Student: Which surface of the target does this minibinder cover? The target is a putative pre-16S rRNA nuclease from a Marinimicrobia bacterium.

Target sequence: MKSQSSNLKRILALDYGQRKIGVAISDPLKIIAKPLMVIINSSYKNVLDEINKLIDEFQIETIVIGMPITLKNKYSKQTKIVIEFVKFLQKNLKINIETYDERLTSQMAQKILVSQGIKTGHNKQEIDKVSAAIFLQNFLDDSSK

Starting binder, 63 residues: PPNETEAERRERLRREGLNNLEILEAQFQAIVDRNADRGGPSEREIRRFLPNKQRFEDEVAAQ

Predicted starting complex, target first:
């Protein structure tokens, strides 16, 4: 039986990079975030195909995309690239697309991996998906009371 | 899965709920450990943990 309540759908988080996209996912109650995978960004079409598989498999209701800086203060090259990706997803997906400020999450992910004894210089894929999980966790915490 | 029975769906959701509870508890333990030299987790962190733990426990029990 499929639930129609938002309590049984998940949030997907994307840490967009031009080469790789870190992916994290929430539980259906939207309490915890966990790293899921890394998508190879070979083209927007490949990325969209992977995202559609995740939406169907996990019943995703919302995608949250990390913004490296606030839109008001900077239109850096990376910020513009992320904005274009957001617009692409909004045009091609029917689910809710949101952005979230992730300014310190990559540095936090590195500290977490180091505290677990993982060498960060050789574990870039782990950093990418952990970074996505960190800002998703912050997003979930901000959304709860 | 497309051919999942209702019983199989309930068991999958129950196992996922137990896994999520373990993750929540590990996240909180990491906060405890990280703040050991500063008097432990904040009141805000504690207030978030206990109700969320209860929600996962209730969800597991409902399956």
């Amino acid at each position: 039986m499929k639930s129609q309540s938002s309590n049984l759908k998940r949030i997907l988080a994307l840490d967009y990079g031009q080469r790789k996209i870190g992916v994290a996912i929430s539980d259906p109650l939207k309490i915890i975030a966990k790293p899921l995978m890394v998508i190879i960004n070979s083209s927007y079409k490949n990325v969209l195909d992977e995202i559609n598989k995740l939406i169907d498999e996990f019943q995703i209701e919302t995608i949250v995309i990390g913004m490296p800086i606030t839109l008001k203060n900077k239109y850096s090259k990376q910020t513009k690239i992320v904005i274009e990706f957001v617009k692409f997803l909004q045009k091609n997906l029917k689910i809710n697309i949101e952005t979230y400020d992730e300014r310190l999450t990559s540095q936090m992910a590195q500290k977490i991996l180091v505290s677990q004894g993982i060498k960060t210089g050789h574990n870039k894929q782990e950093i990418d998906k952990v970074s996505a999980a960190i800002f998703l966790q912050n997003f979930l915490d901000d959304s709860s009371k | 899965p497309p051919n999942e029975t209702e019983a199989e769906r309930r068991e999958r959701l129950r196992r996922e709920g137990l896994n999520n509870l373990e993750i929540l508890e590990a996240q909180f333990q990491a906060i405890v450990d990280r703040n050991a030299d500063r008097g432990g987790p904040s009141e805000r962190e504690i207030r978030r943990f206990l109700p969320n733990k209860q929600r996962f426990e209730d969800e597991v029990a409902a399956q």

Tutor: Two binder helices cover the target's loop from D27 to I32, strand residues R10 and K34, and helix residues Q137 and D141. All structures and binding outcomes here are computed, not measured.

Student: I'll compare each binder mutant with the baseline, the best design so far. True or false: E to F at position 59 strengthens binding.

Tutor: True, predicted binding improves greatly. On helix 2, glutamate meets only target L29, whereas phenylalanine also reaches L8 and P28. A large ring probably suits this nonpolar patch. This mutant becomes the baseline.

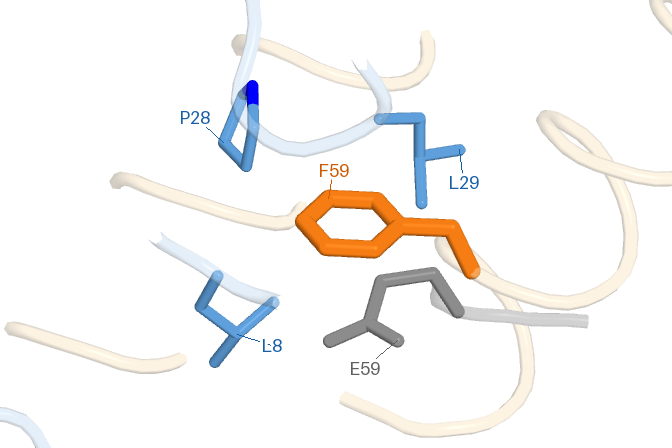
E to F at position 59, with the old side chain gray, the new one orange, and target L8, P28 and L29 blue. Dashes in these pictures mark polar contacts in a single prediction; the text follows the consensus of the predictions, so the two can differ.

Student: Say what N to S at position 20 with F to L at position 56 does to the interaction.

Tutor: The pair tightens the modelled interaction, and both carry forward. On helix 1, serine trades a hydrogen bond to target K34 for contact with I32. On helix 2, leucine keeps target L29 and I31 but leaves D27 and I32. Smaller residues may fit the loop better, though neither mutation can be credited alone.

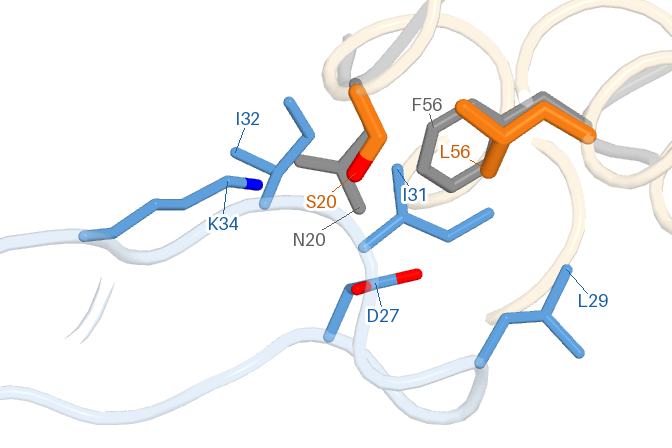
N to S at position 20 and F to L at position 56, with target D27, L29, I31, I32 and K34.

Student: Does the mutant with S to E at position 20 bind more tightly than the baseline?

Tutor: No, it is predicted to bind far less tightly. Serine rests against target I32, while the mutant has no reliable placement. Glutamate may crowd the loop or repel target D27.

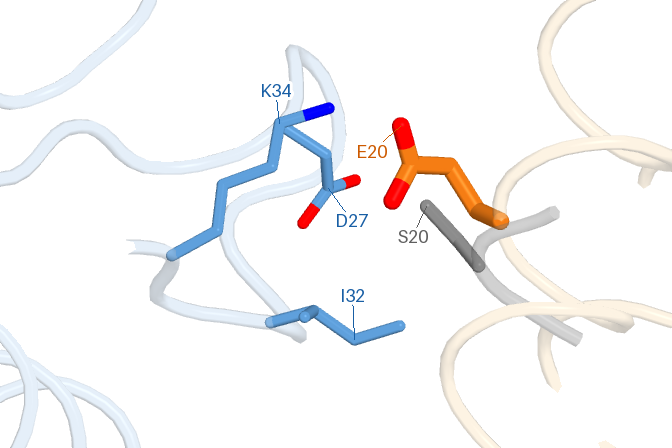
S to E at position 20, with target D27, I32 and K34.

Student: Should N to D at position 52 with R to D at position 55 go into affinity maturation?

Tutor: No, together they seem to undermine predicted binding severely. Both original helix 2 residues touch target I31, and the arginine hydrogen-bonds to the target's L29 backbone. How the mutant docks is uncertain. Aspartate cannot donate that bond, and acids probably suit this greasy loop poorly.

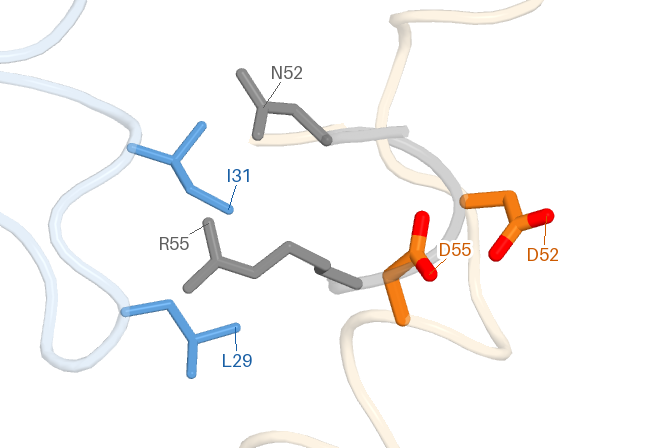
N to D at position 52 and R to D at position 55, overlaid on the baseline's pose beside target L29 and I31.

Student: True or false: F to V at position 59 strengthens binding.

Tutor: False; computed binding weakens. Valine keeps target L29 but loses L8, probably for lack of reach. The binder shifts, gaining other contacts with target L8 and D27 but breaking the salt bridge from its E16 to target R10.

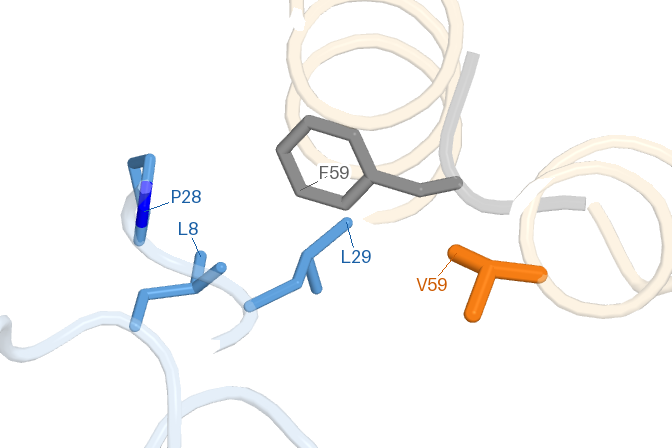
F to V at position 59, with target L8, P28 and L29.

Student: What does L to M at position 24 do to the interaction?

Tutor: It loosens the predicted interaction. Either side chain on helix 1 lies against target I32. Elsewhere, hydrogen bonds to target K34 and Q137 appear, while binder R48 loses its salt bridge to target D141. These mixed changes give no clear explanation.

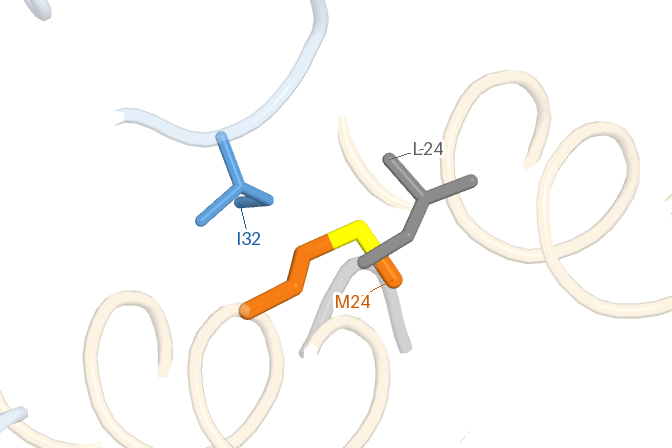
L to M at position 24, with target I32.

Student: Does L to R at position 56 give tighter binding than the baseline?

Tutor: No, much weaker binding is expected. Leucine nestles against target L29 and I31, whereas the mutant finds no convincing position. Burying a charge among those nonpolar side chains is probably costly.

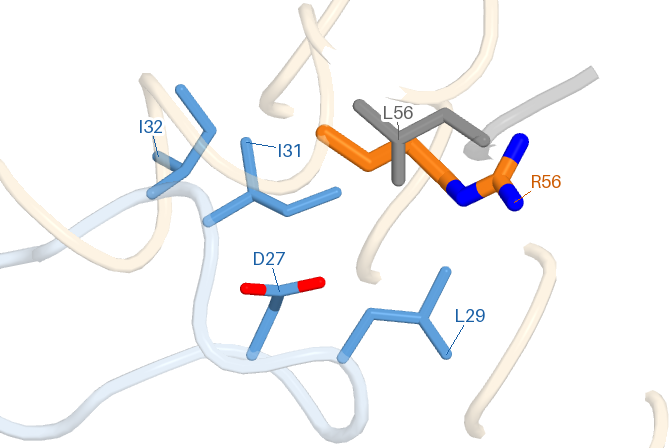
L to R at position 56, overlaid on the baseline's pose beside target D27, L29, I31 and I32.

Student: Should we adopt I to V at position 23 with L to F at position 24?

Tutor: No, modelled binding falls sharply. On helix 1, valine retains target I32 but loses K34, while phenylalanine adds target I31 to its I32 contact. Lost packing, excess bulk or both could be responsible.

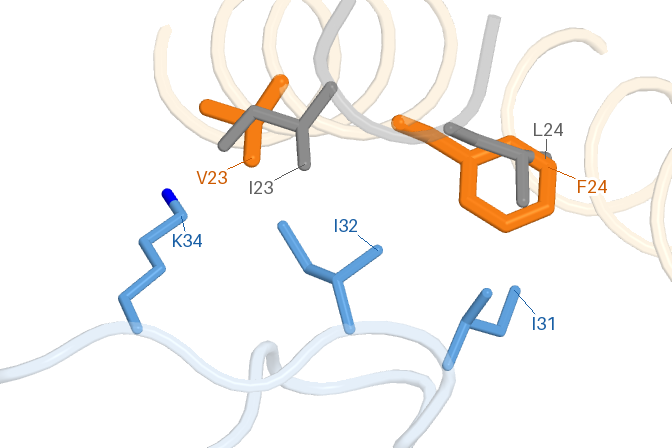
I to V at position 23 and L to F at position 24, with target I31, I32 and K34.

Student: True or false: P to R at position 51 strengthens binding.

Tutor: True, predicted binding improves, making this the baseline. Proline has no lasting target contact, and arginine only grazes target S144 and K145. Binder Q27 regains a hydrogen bond to target Q137, while binder R48 loses its salt bridge. Proline disrupts helical hydrogen bonding, so removing it may steady helix 2.

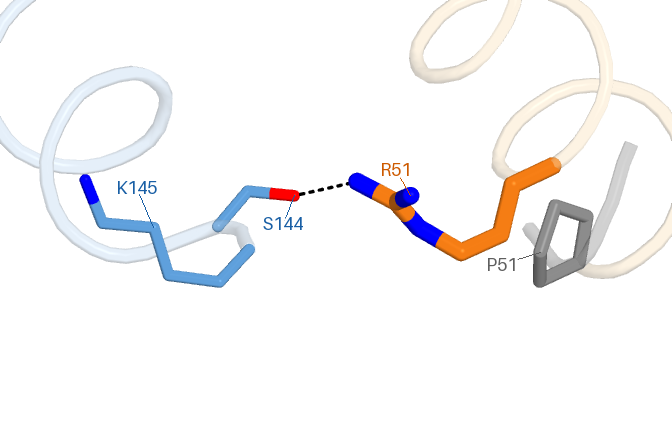
P to R at position 51, with target S144 and K145.

Student: Say what R to F at position 55 does to the interaction.

Tutor: It greatly loosens the computed interaction. Phenylalanine keeps target I31 but loses both the packing and the backbone hydrogen bond at L29. The binder moves, forming new contacts but separating its E16 from target R10 and P28. Arginine's bond may hold the helices in register.

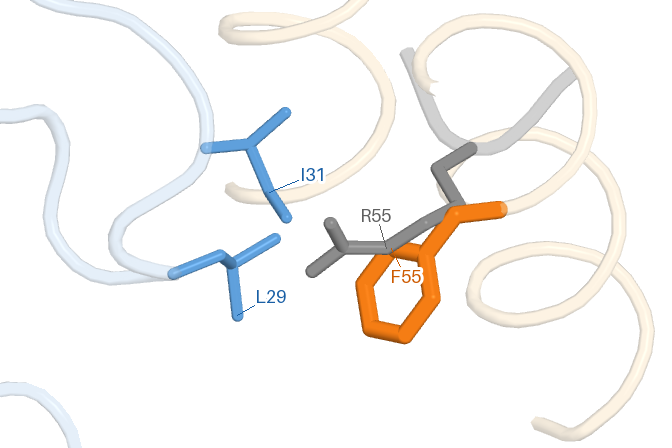
R to F at position 55, with target L29 and I31.

Student: With N to M at position 52, does the binder hold more tightly?

Tutor: No, less tightly in the prediction. Both residues touch target I31. Binder R48 recovers its salt bridge, but binder R55 stops packing against target L29, so methionine may disturb that neighbour.

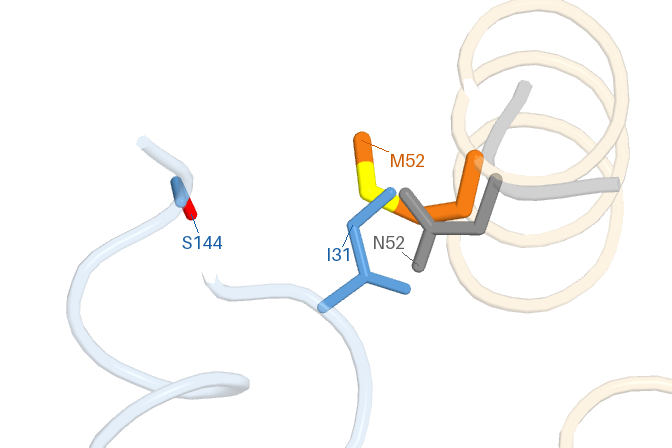
N to M at position 52, with target I31 and S144.

Student: Should F to T at position 59 go into affinity maturation?

Tutor: No, it seems to reduce predicted affinity. The ring spans target L8, P28 and L29, while threonine merely brushes L29. Like valine, it is probably too small for the patch.

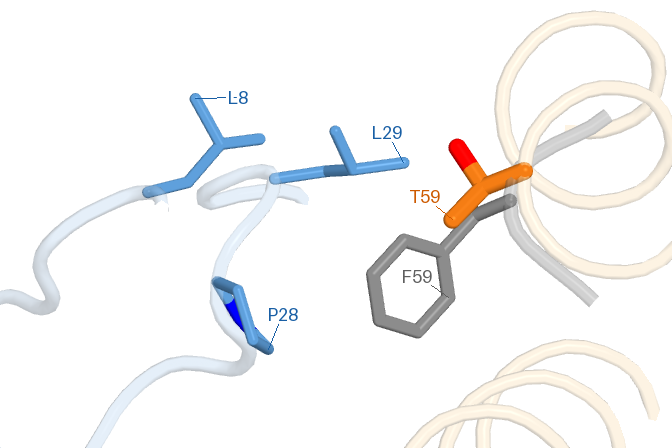
F to T at position 59, with target L8, P28 and L29.

Student: True or false: Q to Y at position 27 strengthens binding.

Tutor: False; modelled binding weakens. From helix 1, tyrosine reaches target M108 and I112 and hydrogen-bonds to D141, giving up glutamine's bond to target Q137. The new contacts apparently fail to make up for glutamine's fit.

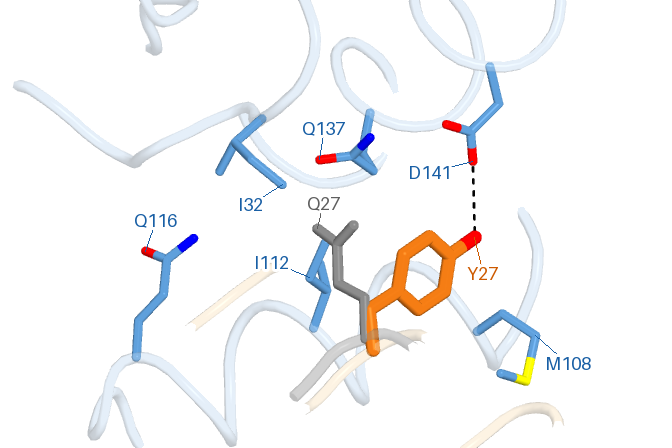
Q to Y at position 27, with target residues including M108, I112, Q137 and D141.

Student: What does I to F at position 23 with F to N at position 59 do?

Tutor: The predicted interaction becomes much looser. Position 23 still meets target I32 and K34, but position 59 loses target L8 and P28. The binder shifts, and its R55 and L56 lose their packing against target L29. Losing the ring at 59 plausibly contributes, though the two effects are not separated.

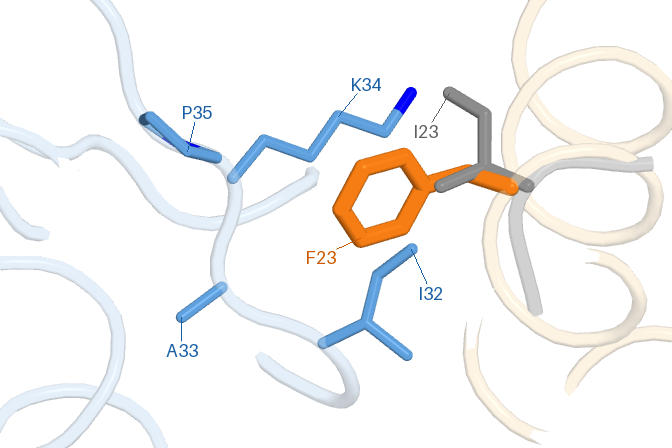
I to F at position 23, with the old binder overlaid on the new pose beside target I32, A33, K34 and P35.

Student: Does the mutant with R to Q at position 48 bind more tightly?

Tutor: No, it is expected to bind about as tightly, so the baseline stays. This helix 2 position swaps contact with target D141 for a hydrogen bond to target S144, apparently an even trade.

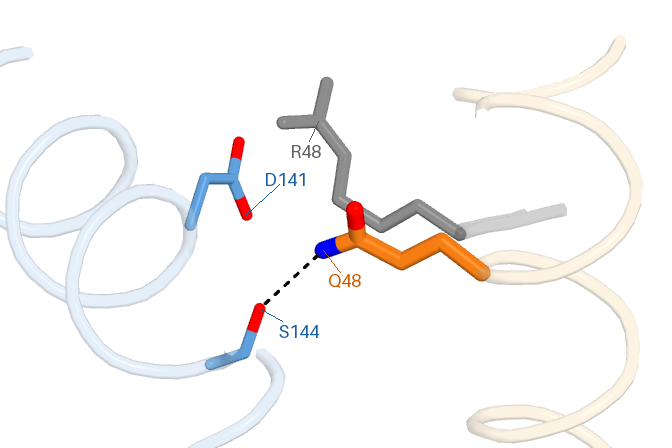
R to Q at position 48, with target D141 and S144.

Student: Should R to Y at position 51 go into affinity maturation?

Tutor: It's optional; predicted binding seems unaffected, and arginine stays. Tyrosine gives up the faint contacts with target S144 and K145, suggesting that the earlier gain comes from removing proline rather than adding charge.

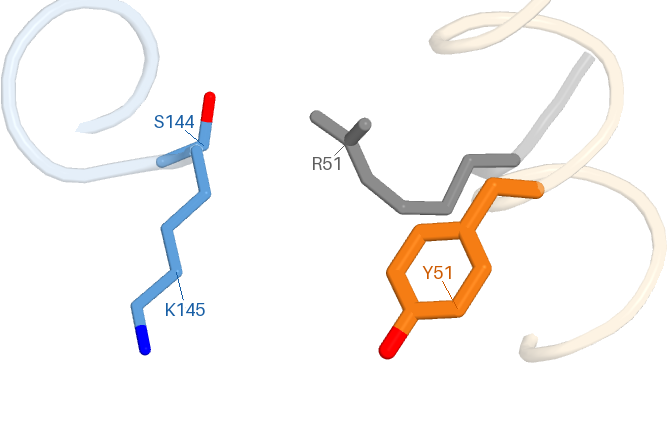
R to Y at position 51, with target S144 and K145.

Student: Which design ranks highest overall?

Tutor: The one combining N to S at position 20, P to R at position 51, F to L at position 56 and E to F at position 59. It is predicted to bind far better than the start, with a confidently modelled interface.

Final binder: PPNETEAERRERLRREGLNSLEILEAQFQAIVDRNADRGGPSEREIRRFLRNKQRLEDFVAAQ

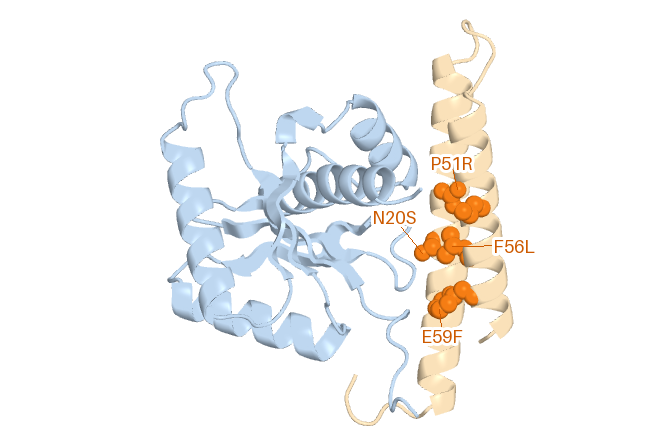
The final complex, with the target pale blue, the binder pale orange and side chains that differ from the start as orange spheres.

Student: So what does this target want from a binder?

Tutor: The predictions favor nonpolar cover for its loop: a large ring at binder position 59 over target L8, P28 and L29, leucine at 56 against target L29 and I31, and binder I23 and L24 against target I32. Around these, they favor binder R55 bonding to the loop backbone, small neutral S20 and N52, and Q27 reaching target Q137. Positions 48 and 51 allow some variety, though proline at 51 is disfavored. The predictions argue against shrinking position 59, replacing R55, or adding charge against the loop at 20 or 56.